# Designing a minibinder for a DeoR-type helix-turn-helix protein

How do you cover a greasy patch of protein while also accommodating the charges and exposed backbone around it? That is the problem posed by this site on an HTH deoR-type domain-containing protein from Eubacteriales. Our binder is a helical miniprotein of 76 residues. Nothing here was measured in an experiment: structures and binding outcomes alike are computational predictions.

Target sequence: MDANWRREAIVEILRQRGKVRAKELAERFQVTRQTIYHDVEVLSLHYDLCTEPGRNGGIYLLNPKRHRRECLSCTQVEVLQQILESLTDERKEIVQSVLDDFSSP

Starting binder: SSPIVILLLILLDPALRYLGLFQESKSPRVRRRNKRKVRYLMRVMRYFAKDKEQVSKKERRQFRRALRRIEKALQQ

Structure prediction before any mutation:
Amino acid sequence: MDANWRREAIVEILRQRGKVRAKELAERFQVTRQTIYHDVEVLSLHYDLCTEPGRNGGIYLLNPKRHRRECLSCTQVEVLQQILESLTDERKEIVQSVLDDFSSP
Amino acid sequence: SSPIVILLLILLDPALRYLGLFQESKSPRVRRRNKRKVRYLMRVMRYFAKDKEQVSKKERRQFRRALRRIEKALQQ
Repeated sequence: MDANWRREAIVEILRQRGKVRAKELAERFQVTRQTIYHDVEVLSLHYDLCTEPGRNGGIYLLNPKRHRRECLSCTQVEVLQQILESLTDERKEIVQSVLDDFSSP
Repeated sequence: SSPIVILLLILLDPALRYLGLFQESKSPRVRRRNKRKVRYLMRVMRYFAKDKEQVSKKERRQFRRALRRIEKALQQ
């Protein structure tokens, strides 16, 4: 499994569900909890992630609203994708690179 | 508005957002990271602003003024 794909999926899960336990993520992606904690460490370089121990603990985004500020909105992505369809050659490659770099964490 | 003008307006939003993060941070590492993101987006915007068929002289002038303000802010 590609670690970058898993890390992107983790962020999306946290955005949609809020706090999620490392055990649940480990079971979902069929990896160890240690692997999930390593993913959290890597992701923490770019996101405000927190972990809380205990029965009510888990992994969550401290400020989910801030992550939207660091990426293009869904509407902005849709409009750029429409514009992309009318572009060719170097122009198309440049806009695709912007989408790759800014449409998702 | 033309598709290229719309593209320029869309890219200006994240550029200003990363500029804000640059201005708010005291960490040299965080400042450098966000400065790189602003400069990357500015480079893309300058490239597309040269399209004389889809960007009018008035629009290009207004857009270049906005970019100069961003560049000046990055020096602070």

The target's helices supply the nonpolar side chains V79, L80, I83, I94, V95, V98 and F102, along with the polar Q76 and the charged E90, R91 and D101. A target loop adds R69, E70, C71 and L72. The binder's first helix runs from target I83 to that loop, and its second helix lies along the target stretch from E90 to F102. Each mutant is made from the running best and compared with it.

Mutant 1. Problem: If you try D13M in the binder, what do you expect for binding? Solution: A predicted decline, so the starting design stays. In the first helix, D13 hydrogen-bonds to target Q76, which methionine only grazes. The binder shifts, making new contacts with target S44 and D48, while its R17 loses a hydrogen bond to the backbone of target C71. The lost polar contacts probably outweigh the new packing.

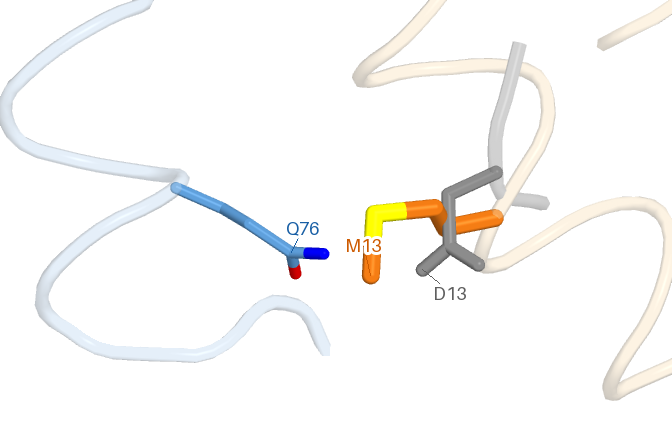
D13M beside target Q76, with the old side chain in gray, the new one in orange and the target in blue. These views use one predicted model apiece and draw its polar contacts as dashes; a bond that most other predictions lack is treated as absent in the text.

Mutant 2. Problem: Is I4D likely to hurt the interaction? Solution: No, predicted binding stays about the same, and the mutation is not kept. I4, early in the first helix, only brushes target L87 and R91. Aspartate forms a salt bridge with R91, and the binder moves so that its R33 and K37 pair with target E70. These added charge pairs bring no clear benefit.

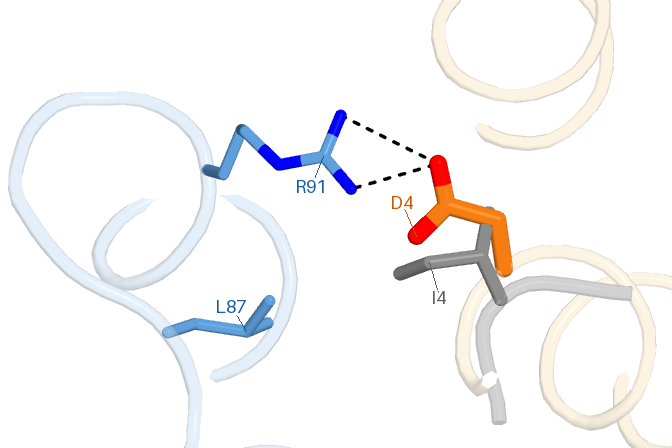
I4D with target L87 and R91.

Mutant 3. Problem: Would you classify Y18L as affinity-enhancing, affinity-reducing or neutral? Solution: Affinity-enhancing in the prediction, and it becomes the running best. Y18, in the first helix, rests against target E70 and F102 and hydrogen-bonds to the E70 backbone. Leucine keeps only the F102 contact, and the pose changes. A smaller side chain may let the binder settle more comfortably, though the contacts alone do not explain the gain.

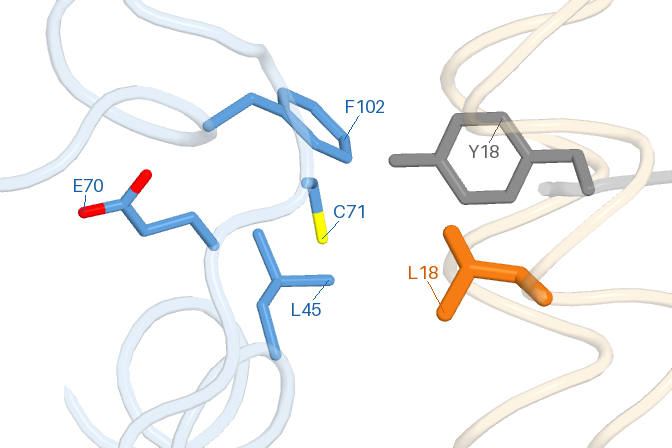
Y18L with target L45, E70, C71 and F102.

Mutant 4. Problem: True or false: with L18 now in the binder, I4D changes binding very little? Solution: False; predicted binding deteriorates, and I4 stays. Aspartate again replaces a glancing contact with a salt bridge to target R91, but this time binder D51 stops packing against that arginine. The two aspartates may compete for it in this pose. The same mutation can fare differently in a different background.

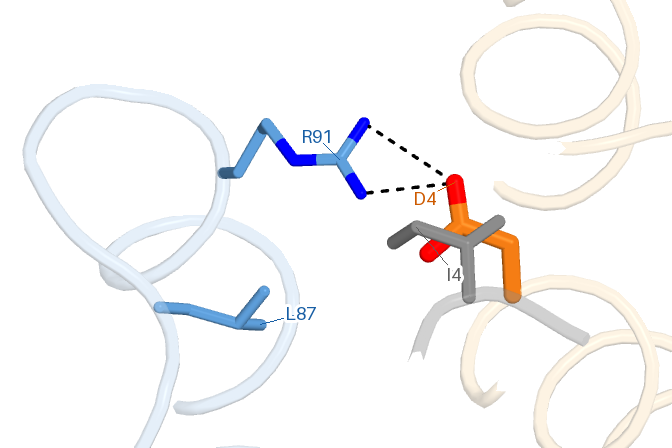
I4D in the L18 binder, with target L87 and R91.

Mutant 5. Problem: Does I10L help or hurt? Solution: It hurts predicted binding and is dropped. Both isomers reach from the first helix to target Q76, V79 and L80. Nearby, binder L7 leaves target L80 and I83 for V95. Isoleucine's branching may fit this spot better, but its unchanged partners offer no firm explanation.

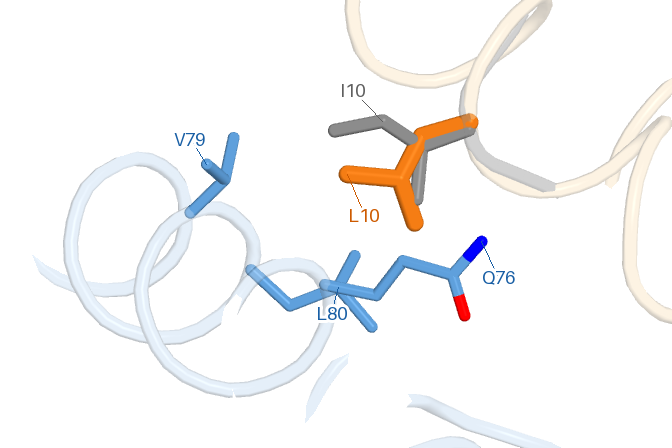
I10L with target Q76, V79 and L80, the old binder overlaid on the new pose.

Mutant 6. Problem: What outcome would you anticipate from L7Y? Solution: A large predicted decline, so L7 stays. This first-helix leucine nestles against target L80 and I83. With tyrosine, the binder cannot be placed reliably, leaving no new contacts to interpret. A plausible reading is that a rigid aromatic ring is too bulky for this nonpolar space.

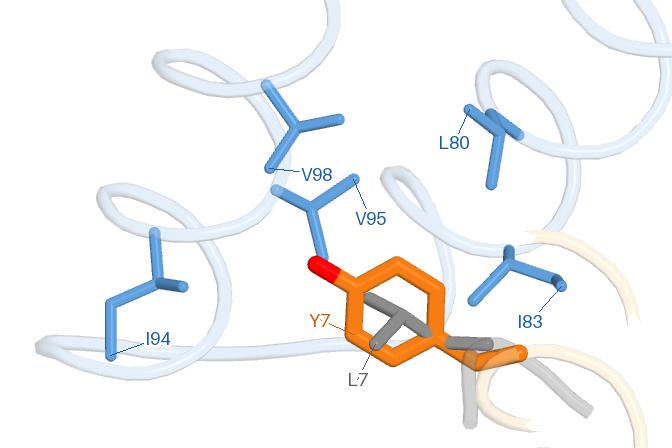
L7Y with target L80, I83, I94, V95 and V98.

Mutant 7. Problem: Is F48Y likely to hurt the interaction? Solution: Yes, it is predicted to hurt badly, and F48 stays. From the second helix, phenylalanine lies against target R91, I94 and V95. Tyrosine adds only a hydroxyl, yet no trustworthy pose emerges. That hydroxyl may crowd the site or be buried without a hydrogen-bond partner.

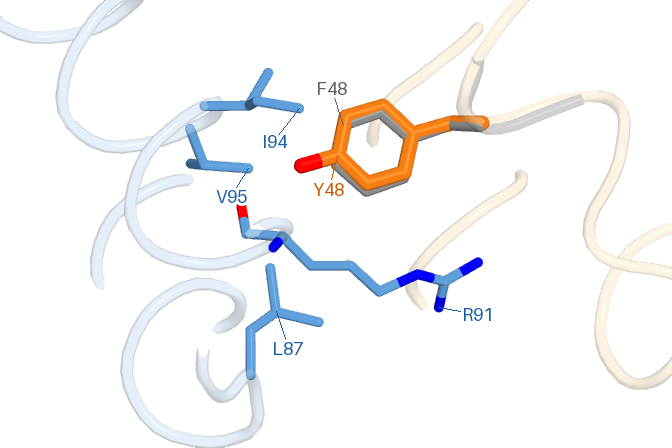
F48Y overlaid on the earlier design's pose, with target L87, R91, I94 and V95.

Mutant 8. Problem: Is P14Y affinity-enhancing, affinity-reducing or neutral? Solution: Strongly affinity-enhancing, as computed, and it joins Y18L in the running best. P14, in the first helix, contacts only target L72. Tyrosine extends that reach to E70, C71 and F102 and hydrogen-bonds to the E70 backbone. Fuller packing probably helps, and removing proline may also steady the helix. Binder L7 moves to target V95 as it did with I10L, so that move alone does not decide an outcome.

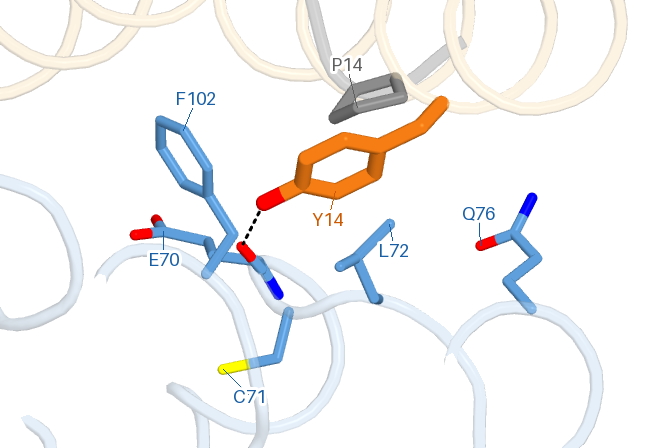
P14Y with target E70, C71, L72, Q76 and F102.

Mutant 9. Problem: True or false: compared with the running best, I4Q changes binding very little? Solution: True in the prediction, and it is not carried forward. Isoleucine skims target L87 and R91, and glutamine skims only R91. Neither engages the target much, which may be why a neutral polar group is tolerated here.

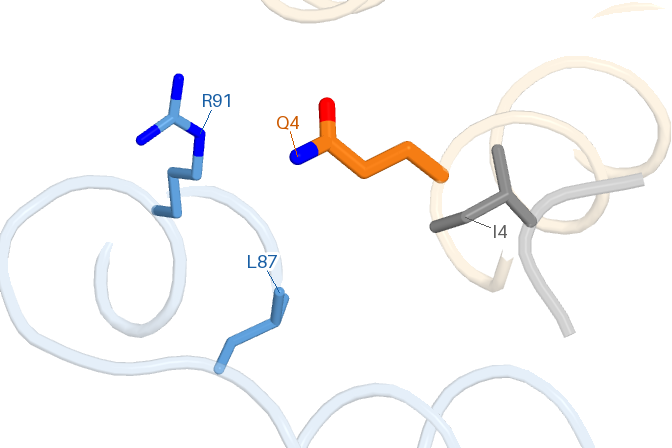
I4Q with target L87 and R91.

Mutant 10. Problem: Does E24D help or hurt? Solution: Neither, by prediction, so E24 stays. The mutation shortens a first-helix side chain while preserving its negative charge. Neither version holds a lasting contact with the target in this background, so there seems little to gain or lose.

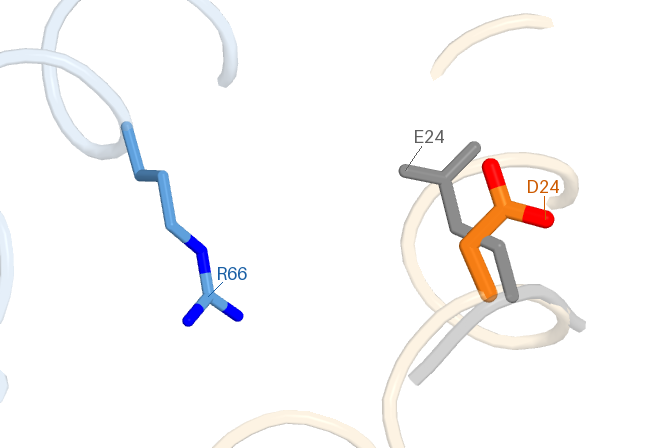
E24D with target R66.

Mutant 11. Problem: If you try L41Y, what do you expect for binding? Solution: A steep predicted decline, and the running best stands. L41, in the second helix, presses against target F102, while the tyrosine mutant has no dependable binding pose. Binder Y14 and Y40 already gather around F102, so there may be no room for another ring.

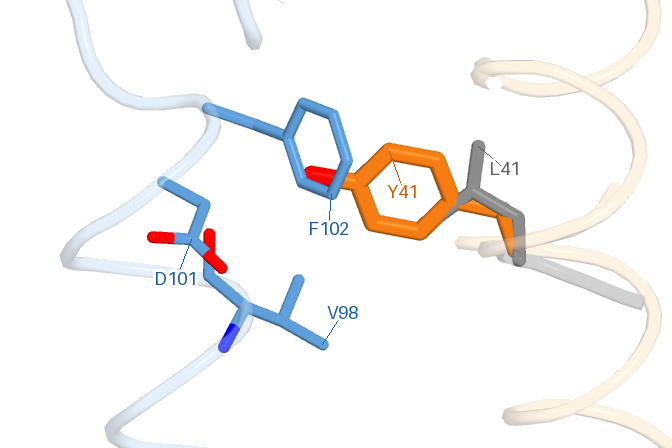
L41Y overlaid on the earlier design's pose, with target V98, D101 and F102.

Mutant 12. Problem: Is Y14L likely to hurt the interaction? Solution: No, it is predicted to help, and it becomes the running best. Leucine gives up tyrosine's packing and hydrogen bond with target E70 but keeps C71, L72 and F102. Elsewhere, binder L11 meets target V98, binder R17 leans on target R69, and binder E24 forms a salt bridge with that same arginine. Leucine seems to fill the nonpolar space while letting the rest of the helix draw closer.

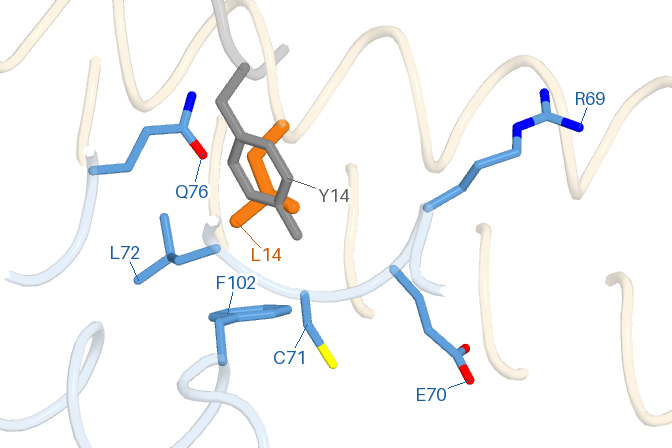
Y14L with target R69, E70, C71, L72, Q76 and F102.

Mutant 13. Problem: Would you call Y40R affinity-enhancing, affinity-reducing or neutral? Solution: Neutral, as modelled, so Y40 stays. This second-helix tyrosine hydrogen-bonds to target D101 and rests on F102. Arginine instead forms a salt bridge with D101 and a hydrogen bond to target S97. It leaves F102, and binder V44 loses target V98, so the polar gains appear to offset the lost packing.

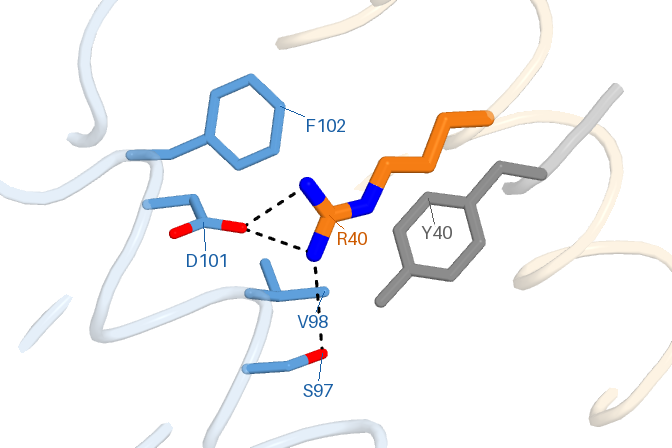
Y40R with target S97, V98, D101 and F102.

Mutant 14. Problem: True or false: L14A changes binding very little? Solution: False; computed binding deteriorates, and L14 stays. Leucine spans target C71, L72 and F102, whereas alanine's methyl group hardly reaches L72. Binder L18 picks up a contact with F102, but that apparently cannot make up for the space left empty.

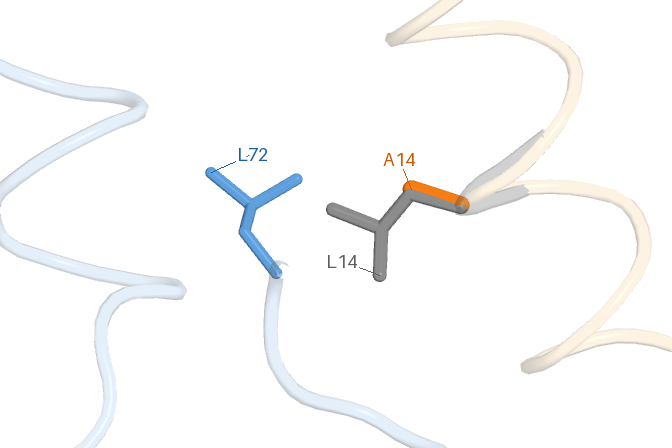
L14A with target L72, the old binder overlaid on the new pose.

Mutant 15. Problem: Does F48V help or hurt? Solution: It hurts predicted binding and is set aside. Phenylalanine covers target R91, I94 and V95, but valine keeps no consistent hold on the target. Binder V44 also loses target V98. Being nonpolar seems insufficient here without the length to reach across.

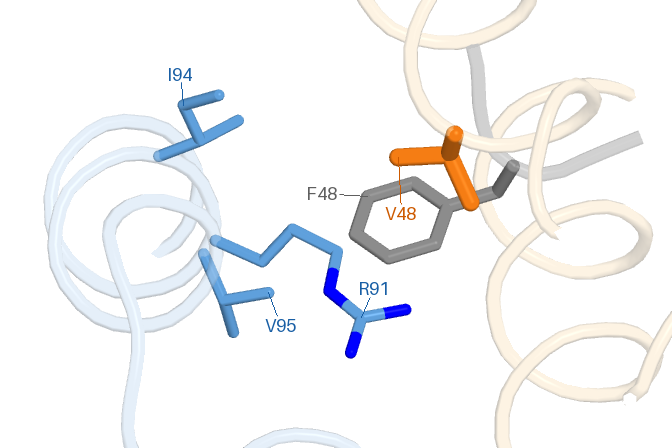
F48V with target R91, I94 and V95.

Mutant 16. Problem: What outcome would you anticipate from V44I? Solution: Essentially no predicted change, so V44 stays. In the second helix, valine touches target I94 and V98, while isoleucine keeps only I94. The extra carbon appears to be accommodated without adding useful packing.

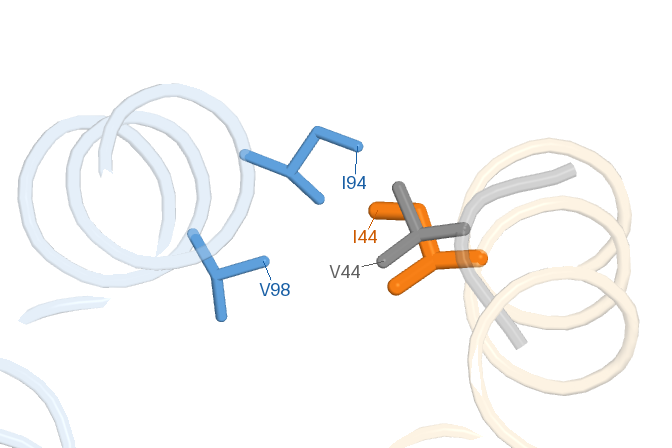
V44I with target I94 and V98.

Mutant 17. Problem: Is L14R likely to hurt the interaction? Solution: Yes, the predicted loss is large, and L14 stays. Arginine keeps target C71 and L72, abandons F102, and hydrogen-bonds to target Q76 and the backbone of R69 and C71. Binder R17 loses its hydrogen bonds to those very partners. The new arginine seems to displace its neighbor while bringing charge into a spot suited to hydrocarbon.

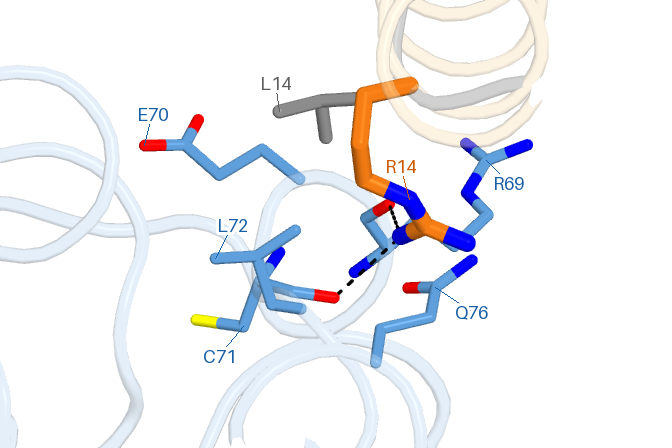
L14R with target R69, E70, C71, L72 and Q76, the old binder overlaid on the new pose.

Mutant 18. Problem: Does L7W help or hurt? Solution: It hurts predicted binding severely and is not kept. L7 now sits against target V95, and tryptophan reaches L80 and V98 as well. However, binder Y47 loses its packing with target R91, and binder F48 loses V95. The large ring may wedge the second helix away, consistent with the poor showing of tyrosine at position 7.

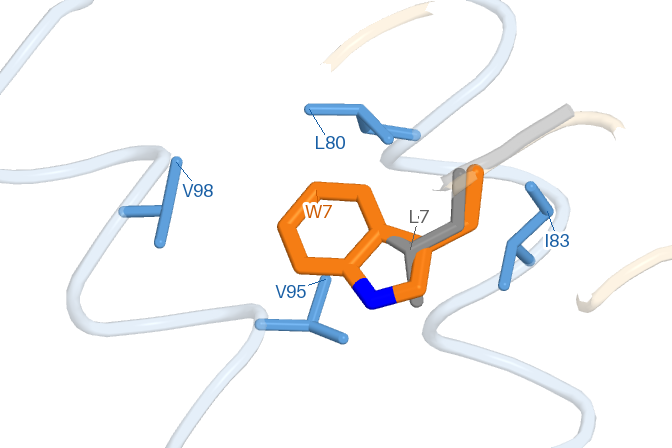
L7W with target L80, I83, V95 and V98.

The best design overall is mutant 12, which carries P14L/Y18L relative to the start. It is predicted to bind far better than the starting design, and its interface is modelled with confidence.

Final binder: SSPIVILLLILLDLALRLLGLFQESKSPRVRRRNKRKVRYLMRVMRYFAKDKEQVSKKERRQFRRALRRIEKALQQ

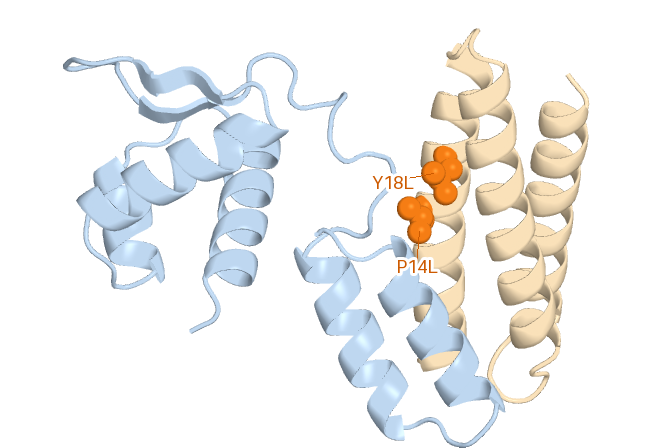
The final complex, with the target in pale blue, the binder in pale orange and the P14L/Y18L side chains as orange spheres.

What does this target want from a binder? The predictions favor a nonpolar core with carefully sized side chains. At binder position 14, facing target C71, L72 and F102, leucine does best of those tried. Leucine also beats tyrosine at position 18, and isoleucine beats leucine at position 10. Position 48 favors phenylalanine against target R91, I94 and V95, positions 7 and 41 favor leucine, and position 44 accepts valine or isoleucine.

Around that core, the predictions favor keeping binder D13 paired with target Q76, and binder R17 with the target loop's backbone. Position 40 can meet target D101 with either tyrosine or arginine. The final model also pairs binder E24, K37, Y47 and D51 with target R69, E70, E90 and R91, respectively, though no mutant isolates the value of those contacts.

The predictions disfavor bulky aromatics at binder position 7, tyrosine at 41 or 48, small side chains at 14 or 48, and arginine at 14. They also give no reward for an extra salt bridge from position 4. On this surface, they favor a snug fit that leaves neighboring residues in touch with their own partners.